Designing a nanobody against a bacterial 3-hydroxyacyl-ACP dehydratase

The target is a bacterial 3-hydroxyacyl-ACP dehydratase, an enzyme of fatty acid synthesis.

Target sequence: MRLTNGLFIIESIQDTEGGFEAVLRTNPEHPIYKAHFPGSPITPGVCIIQAAGELLEKILNRKLYLKTVKNVKFLSVIIPEEGKKIRYSFSNIAEDENGVKTQVVVSDDSTVYAKISLIFSNERL

The binder is a nanobody of 115 residues, numbered sequentially along its chain.

Starting sequence: QVQLQESGGGLVQAGGSLRLSCAASGSLSGFVRWTWYRQAPGKQREWVATMASDGSTSYASSVEGRFTLSRDNAKNTVYLQMNSLKPEDTAVYYCNLFADIDHYWGQGTQVTVSS

Computed backbone of the complex, before any changes:
């Protein structure tokens, strides 16, 4: 399963104490890295957020529209590397027929990359 | 490959009850997520209820308090107990399972609530 047009590939999803997490493989060959930035590939913050929404859409089987980004902290850059894996950990998930709210931590074994609170709607405004 | 079989639909008078079942073939392990949808003639499919992998449940406001999800992990089965049924609950009910990073669908079971 591919996210953000092949930027990340979902390898597994597992339960956590506070929710669930997805293990993703990075793709250093993604075309975005030629532009962002030549010789210094860095994953754009907007793509990090978009991937969280796409994960929820796929797992929850819902079309979601980003309504609010709250408490965003980008703590370290994600540099793509062959074989590199990152985790999207979702917690405090609240769903109803109108939308989804959640907190997201993006990390690997040694680094926390981002902490984000997201609110999605099922309907485009 | 997982296959789902819904059962338990039928015709019932308003105020009555039905229990729907959705059974999955094969072994399920790891992260799973069960969802019921329904679709009335001429309408879009709507979300009814979800059982998250940790067993927590959520419901559409139109059914909350009347419908209850439960599961039997040994049988790989989820149940939807539907009480205080209304004519507006008439629809084909579809079970969805998210497992192994994929979604599986049943063929649906008809629920008809007469006034």
């Amino acid at each position: 399963m591919r996210l953000t047009n092949g930027l990340f590939i979902i390898e597994s999803i597992q339960d956590t104490e506070g929710g669930f997490e997805a293990v993703l493989r990075t793709n250093p060959e993604h075309p975005i890295y030629k532009a962002h930035f030549p010789g210094s590939p860095i994953t754009p913050g907007v793509c990090i957020i978009q991937a969280a929404g796409e994960l929820l859409e796929k797992i929850l089987n819902r079309k979601l529209y980003l309504k609010t980004v709250k408490n965003v902290k980008f703590l370290s850059v994600i540099i793509p590397e062959e074989g590199k894996k990152i985790r999207y950990s979702f917690s405090n998930i609240a769903e109803d027929e109108n939308g989804v709210k959640t907190q997201v931590v993006v990390s690997d074994d040694s680094t926390v990359y981002a902490k984000i609170s997201l609110i999605f709607s099922n309907e485009r405004l | 490959q997982v296959q789902l079989q819904e059962s338990g639909g039928g015709l019932v008078q308003a105020g009555g009850s039905l229990r729907l079942s959705c059974a999955a073939s094969g072994s399920l392990s790891g992260f799973v997520r069960w969802t019921w949808y329904r679709q009335a003639p001429g309408k879009q499919r709507e979300w009814v209820a979800t059982m998250a992998s940790d067993g927590s449940t959520s419901y559409a406001s139109s059914v909350e308090g009347r419908f209850t999800l439960s599961r039997d992990n040994a049988k790989n089965t989820v149940y939807l107990q539907m009480n205080s049924l209304k004519p507006e609950d008439t629809a084909v009910y579809y079970c969805n399972l998210f497992a192994d990073i994929d979604h599986y669908w049943g063929q649906g079971t008809q629920v008809t609530v007469s006034s």

The site on the target includes a strand bearing Ile10, Ile13, Gln14 and Asp15, the nearby Phe20, a helix ending in Lys58, Ile59 and Leu60, the following Asn61, and the stretch from Ile93 to Glu97. All structures and binding outcomes here are computed predictions, with no measurements behind them. Each variant is compared with the reference, the best design so far, initially the starting sequence.

Introduced into the binder's CDR3, I101K is a large predicted setback for binding. Ile101 rests against the target's Ile10 and Ser12, whereas the lysine variant cannot be placed reliably on the target. A charged group is probably a poor partner for this partly hydrophobic surface.

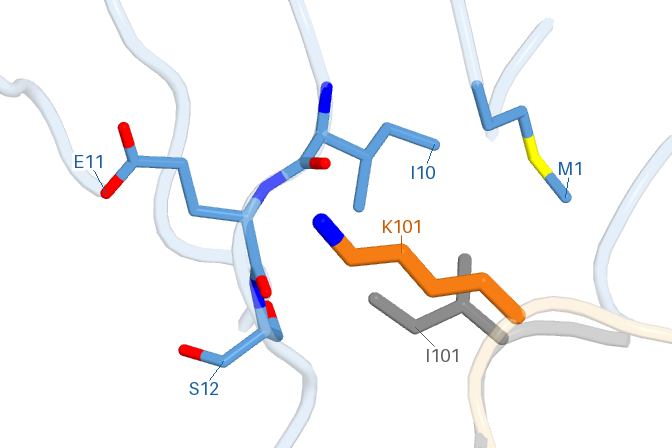
I101K laid onto the reference pose near target Ile10 and Ser12, with the old side chain gray, the new one orange and target residues blue. Throughout, dashed lines are the polar contacts of just the one model drawn; some don't hold up in repeat predictions, and the text doesn't count them.

With R33V in CDR1, the binder is predicted to rank below the reference. Arg33 lies along the target's Ile59 and Leu60 and forms a salt bridge with its Glu95. Valine, short and uncharged, only grazes Ile59, so the loss plausibly reflects both reach and charge.

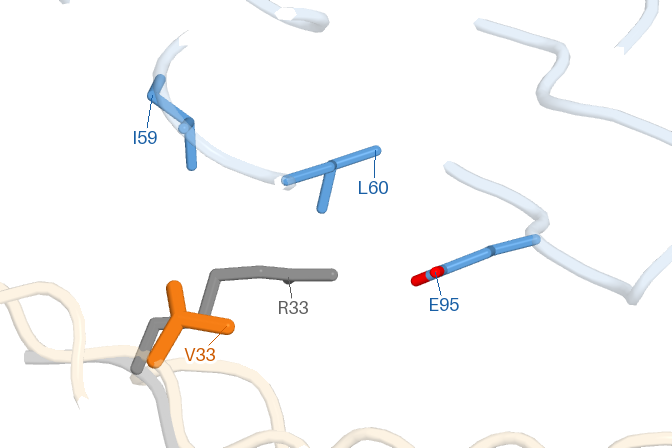
R33V beside target Ile59, Leu60 and Glu95.

Carrying F31L/R33G in CDR1, the modelled complex appears far less stable than the reference. Phe31 normally nestles among the target's Ile13, Gln14, Phe20 and Ile59, and glycine removes the Arg33 side chain altogether. No dependable binding arrangement emerges, and the blame cannot be divided from this variant alone.

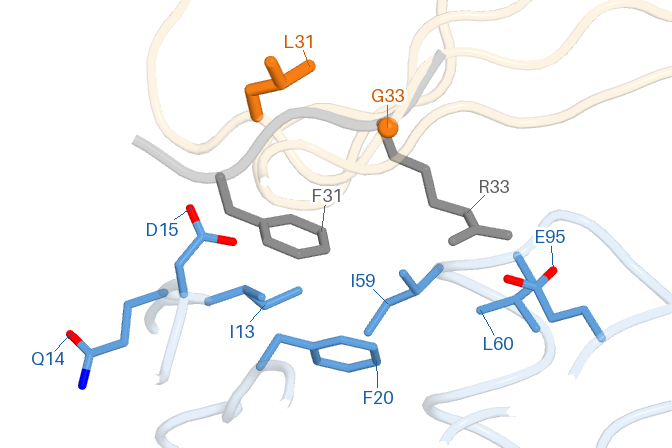
F31L/R33G laid onto the reference pose near target Ile13, Phe20, Ile59 and Glu95.

Variant F98Y, in CDR3, shows a large loss in predicted affinity. Phe98 sits against the target's Ile13 and Ile59, while the tyrosine version finds no convincing placement. Tyrosine adds only a hydroxyl, which may be costly to bury beside hydrocarbon side chains.

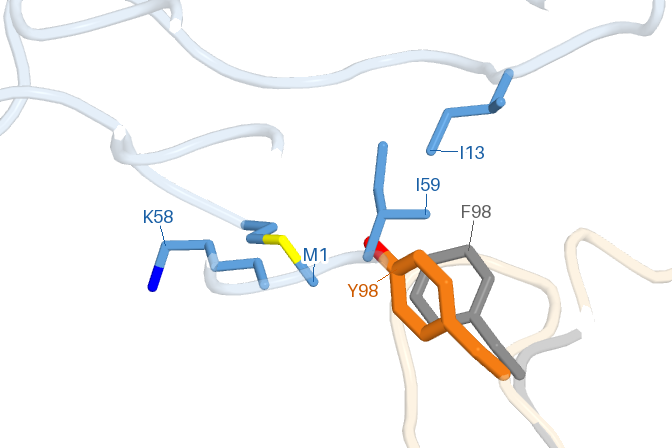
F98Y laid onto the reference pose near target Ile13 and Ile59.

Introduced together, S58F/I101L is a large predicted improvement for binding. In CDR2, Ser58 scarcely reaches the target's Glu95, whereas Phe58 spreads across Ile93, Ala94 and Glu95. In CDR3, Leu101 keeps the contact with target Ile10 and exchanges Ser12 for Ile13. Both plausibly bury more hydrophobic surface, though their contributions are not separated. Both are carried forward in the new reference.

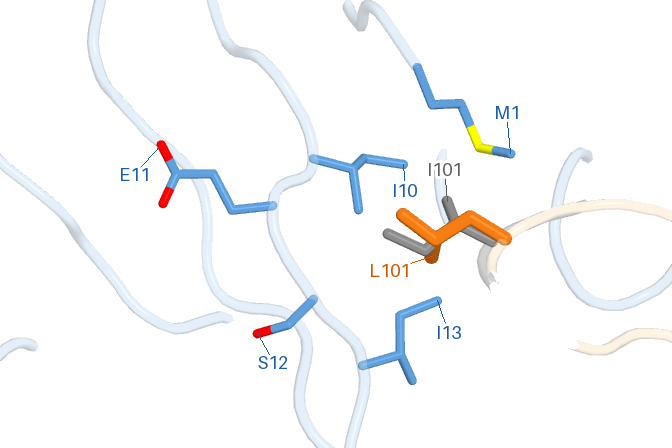
I101L beside target Ile10, Ser12 and Ile13.

With R33A, the binder is predicted to rank far below this reference. Alanine cannot reproduce arginine's contact with target Leu60 or its salt bridge to Glu95, and the complex is no longer modelled with confidence. As with valine, a short neutral side chain seems inadequate.

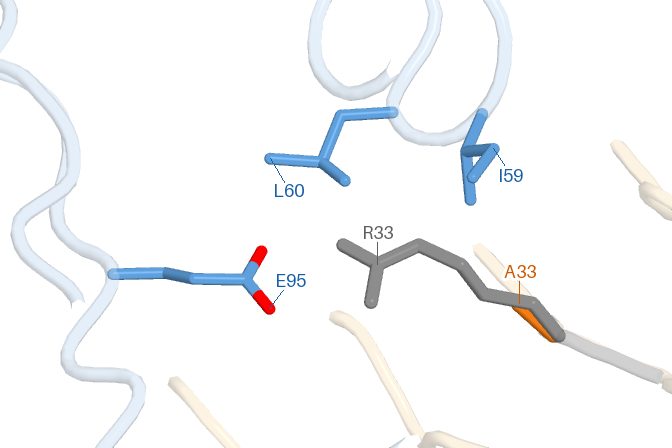
R33A laid onto the reference pose near target Ile59, Leu60 and Glu95.

Carrying D54N in CDR2, the modelled complex appears about as stable as the reference. Asp54 only brushes the target's Asp15, and asparagine brushes Asp15 and Gly19. Removing a negative charge near another might seem helpful, but this contact is probably too marginal to matter. Asp54 stays.

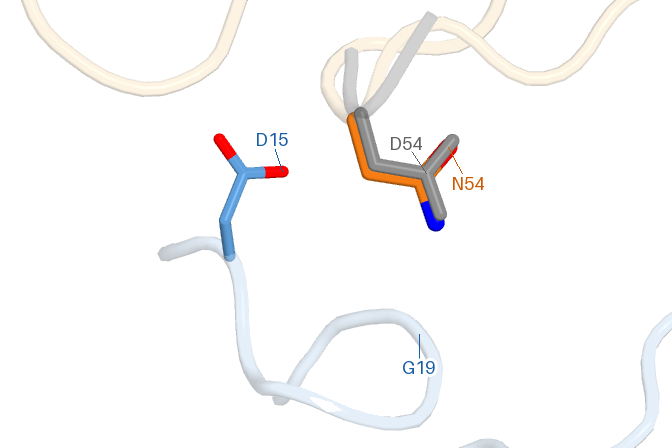
D54N beside target Asp15 and Gly19.

Variant T50K/S53R, in CDR2, shows a large loss in predicted affinity. Lys50, like threonine, hardly meets the target's Glu95, and Arg53 gives up serine's hydrogen bond to target Asp15 without finding a steady partner. The binder shifts: its Leu101 gains a backbone hydrogen bond to target Lys58, but its Phe31 leaves target Ile13, Gln14 and Phe20. Positive charges placed near acidic residues do not guarantee salt bridges.

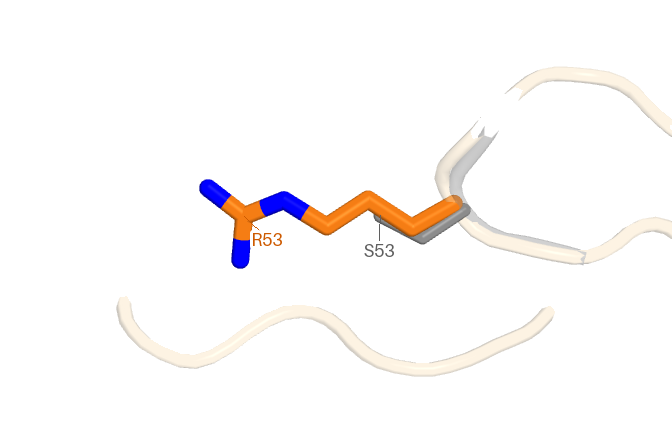
S53R with the old binder laid onto the new pose, where no target residue is close enough to draw.

Introduced into the current reference, F98Y is a predicted setback for binding. This time the ring stays against the target's Ile13 and Ile59, as phenylalanine's does, so the contacts alone do not explain the loss. A poorly accommodated hydroxyl would fit both tests of this mutation.

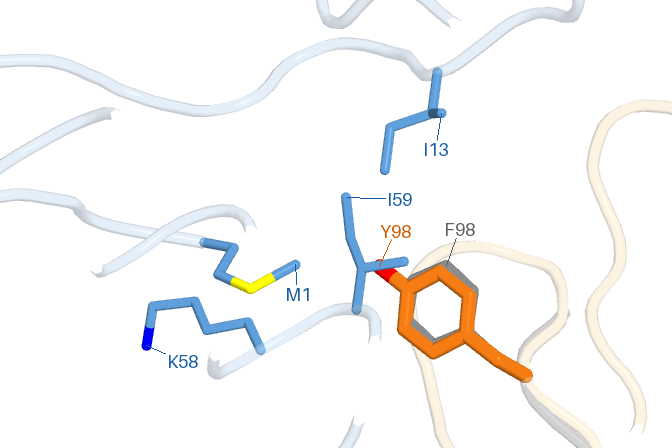
F98Y beside target Ile13 and Ile59.

With R33Y/H103L, the binder is predicted to rank far below the reference, and its position on the target becomes uncertain. Tyrosine cannot replace the salt bridge from Arg33 to target Glu95. In CDR3, His103 hydrogen bonds to the backbone of target Lys58 and lies against Asn61, and a leucine side chain cannot make that bond. Either loss could be responsible.

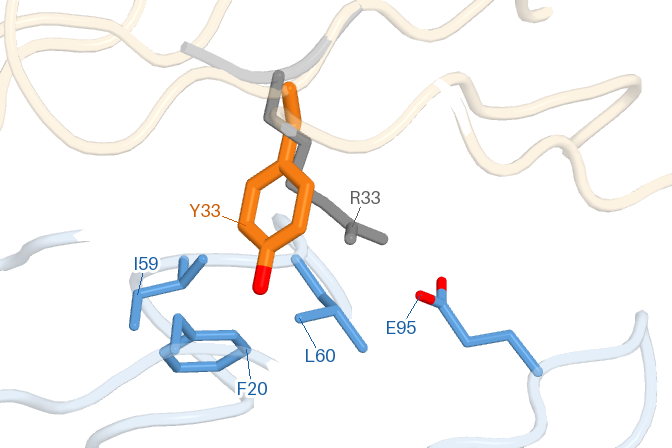
R33Y laid onto the reference pose near target Ile59, Leu60 and Glu95.

Carrying F58N/L101I, the modelled complex appears far less stable than the reference. Asn58 only skims the target's Glu95, where phenylalanine covers Ile93 through Glu95. Ile101 keeps target Ile10 but meets Met1 instead of Ile13. This roughly undoes the earlier paired gain, again without separating the two positions.

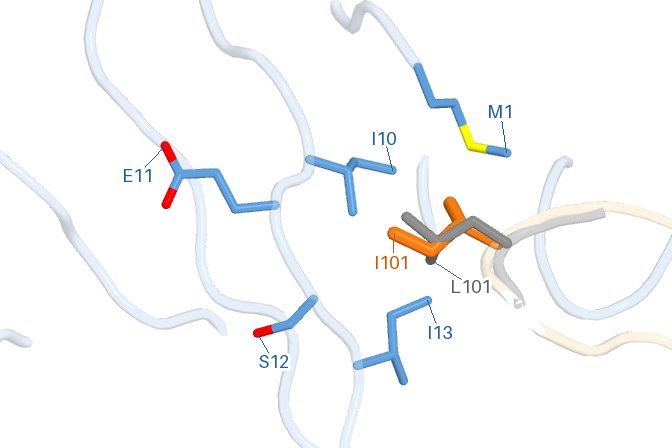
L101I beside target Met1, Ile10 and Ile13.

Variant F31R shows a large loss in predicted affinity. Arginine abandons the ring's contacts with target Ile13, Gln14, Phe20 and Ile59 and lies against Asp15. New contacts form elsewhere, including a hydrogen bond from binder Asp54 to the backbone of target Gly18. However, the binder's Arg33, Tyr37 and Phe98 lose their links to target Leu60, Asn61 and Ile13, respectively, suggesting that Phe31 helps seat its neighbors.

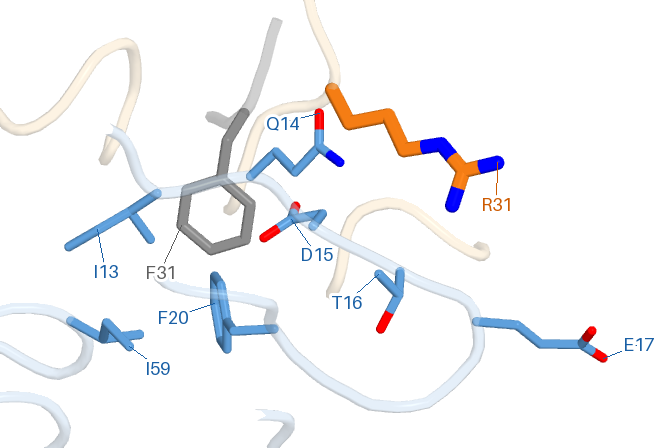
F31R near target Ile13, Asp15, Phe20 and Ile59.

Introduced together, S53K/L101A is a large predicted setback for binding. Lysine replaces the serine that hydrogen bonds to target Asp15, and alanine removes most of the side chain covering target Ile10 and Ile13. No trustworthy placement results, and either change could account for that.

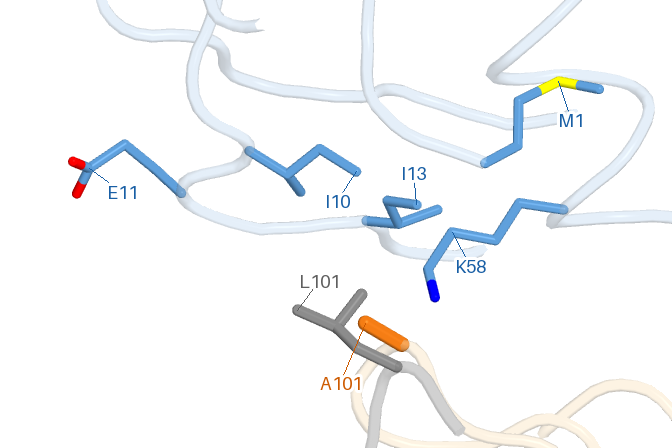
L101A laid onto the reference pose near target Ile10 and Ile13.

With T50V, the binder is predicted to rank alongside the reference. Valine resembles threonine in shape, and both make only glancing contact with target Glu95. The binder's Trp47 and Ala60 gain contacts with target Glu95 and Glu97, respectively, without apparent benefit. Thr50 stays.

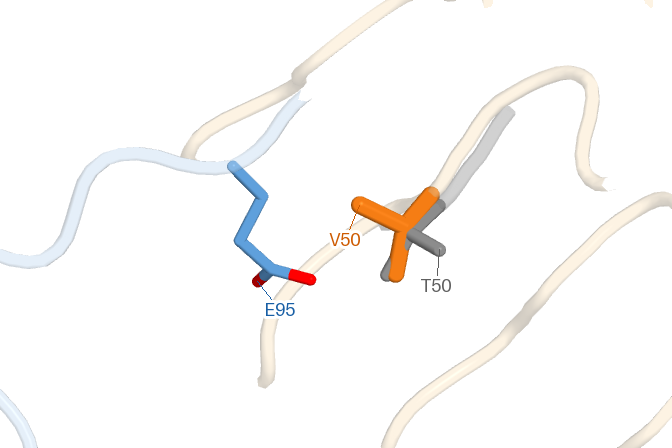
T50V beside target Glu95.

Carrying F58E, the modelled complex appears far less stable than the reference. Glutamate retains contact with the target's Glu95 but loses Ile93 and Ala94, and a new contact between binder Phe98 and target Met1 does not compensate. This single mutation shows that position 58 matters, probably through both hydrophobic coverage and the cost of setting one acid beside another.

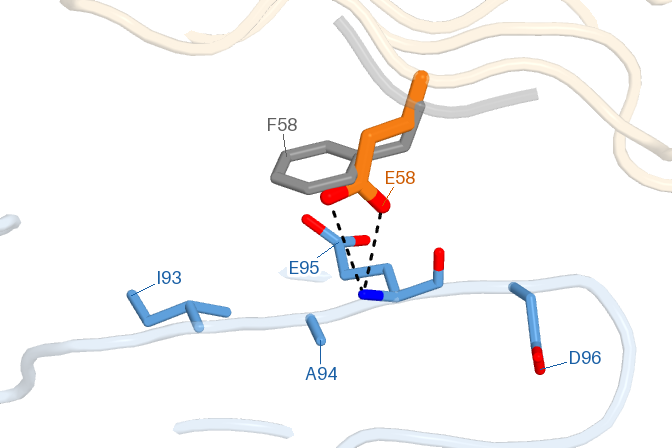
F58E beside target Ile93, Ala94, Glu95 and Asp96.

Variant Y59W, in CDR2, shows a gain in predicted affinity. Tyrosine and tryptophan both make only faint contact with target Glu97, so the contacts do not explain the gain. Trp59 is carried forward in the new reference.

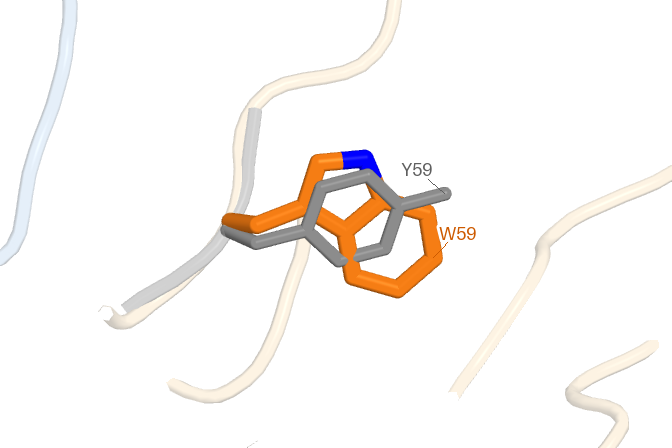
Y59W, with no target residue close enough to draw.

Introduced alone, F31L is a predicted setback for binding. Leucine keeps all of phenylalanine's target partners, adds Asp15, and makes a backbone-to-backbone hydrogen bond with Ile13. Yet binder Tyr37 loses its hydrogen bond to target Asn61, and binder Phe98 loses target Ile13. The smaller side chain may seat the rest of the interface less well.

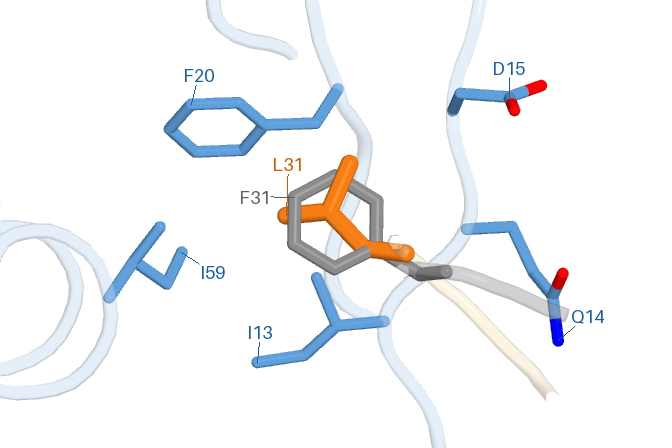
F31L beside target Ile13, Gln14, Asp15, Phe20 and Ile59.

With F31Q, the binder is predicted to rank far below the reference. Glutamine leaves the hydrophobic patch for target Asp15, hydrogen bonding to its backbone. The binder's Ser53 and Trp47 gain contacts, but its Arg33, Phe58 and Phe98 lose target Leu60, Ile93 and Ile13, respectively. As with arginine, polar contacts appear to be a poor exchange for the ring.

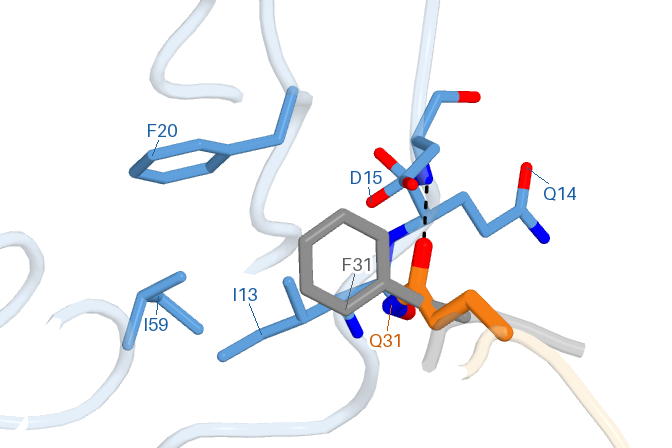
F31Q near target Ile13, Asp15, Phe20 and Ile59.

The best design overall carries S58F/Y59W/I101L. It is predicted to bind far better than the starting nanobody, and its interface is modelled with confidence.

Final sequence: QVQLQESGGGLVQAGGSLRLSCAASGSLSGFVRWTWYRQAPGKQREWVATMASDGSTFWASSVEGRFTLSRDNAKNTVYLQMNSLKPEDTAVYYCNLFADLDHYWGQGTQVTVSS

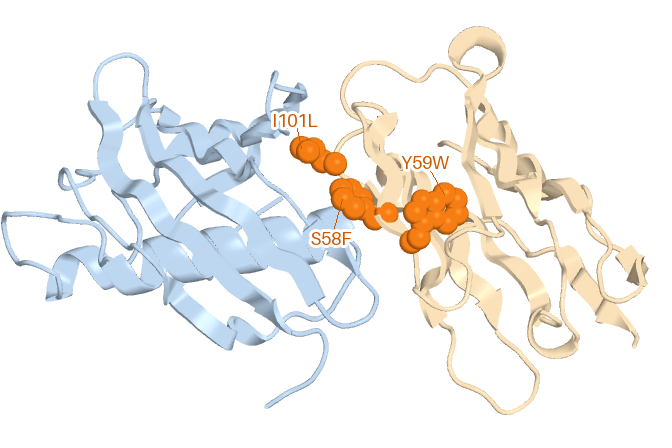
The final complex, with the target pale blue, the binder pale orange and side chains that differ from the start as orange spheres.

For this target, the predictions favor hydrophobic coverage around its Ile13 and Ile59, supplied by phenylalanines at binder positions 31 and 98. They favor arginine at 33, long enough to lie along the target's helix and pair with its Glu95. They also favor phenylalanine at 58 over target Ile93, leucine at 101 against target Ile10 and Ile13, and tryptophan at 59, for reasons the contacts leave open. Leu101 is supported only in combination with other changes.

Hydrogen bonds complete the modelled interface: binder Ser53 to target Asp15, His103 to the backbone of target Lys58, and framework Tyr37 and Ser61 to target Asn61 and Glu97, with binder Trp47 against target Asp96 and Glu97. None of these binder residues is tested alone. Binder positions 50 and 54 tolerate the conservative mutations tried.

The predictions argue against polar or charged side chains at 31, short neutral ones at 33, an acid at 58, a hydroxyl on the ring at 98 and lysine at 101. Long basic residues at 53 also fare poorly, though only in paired mutations.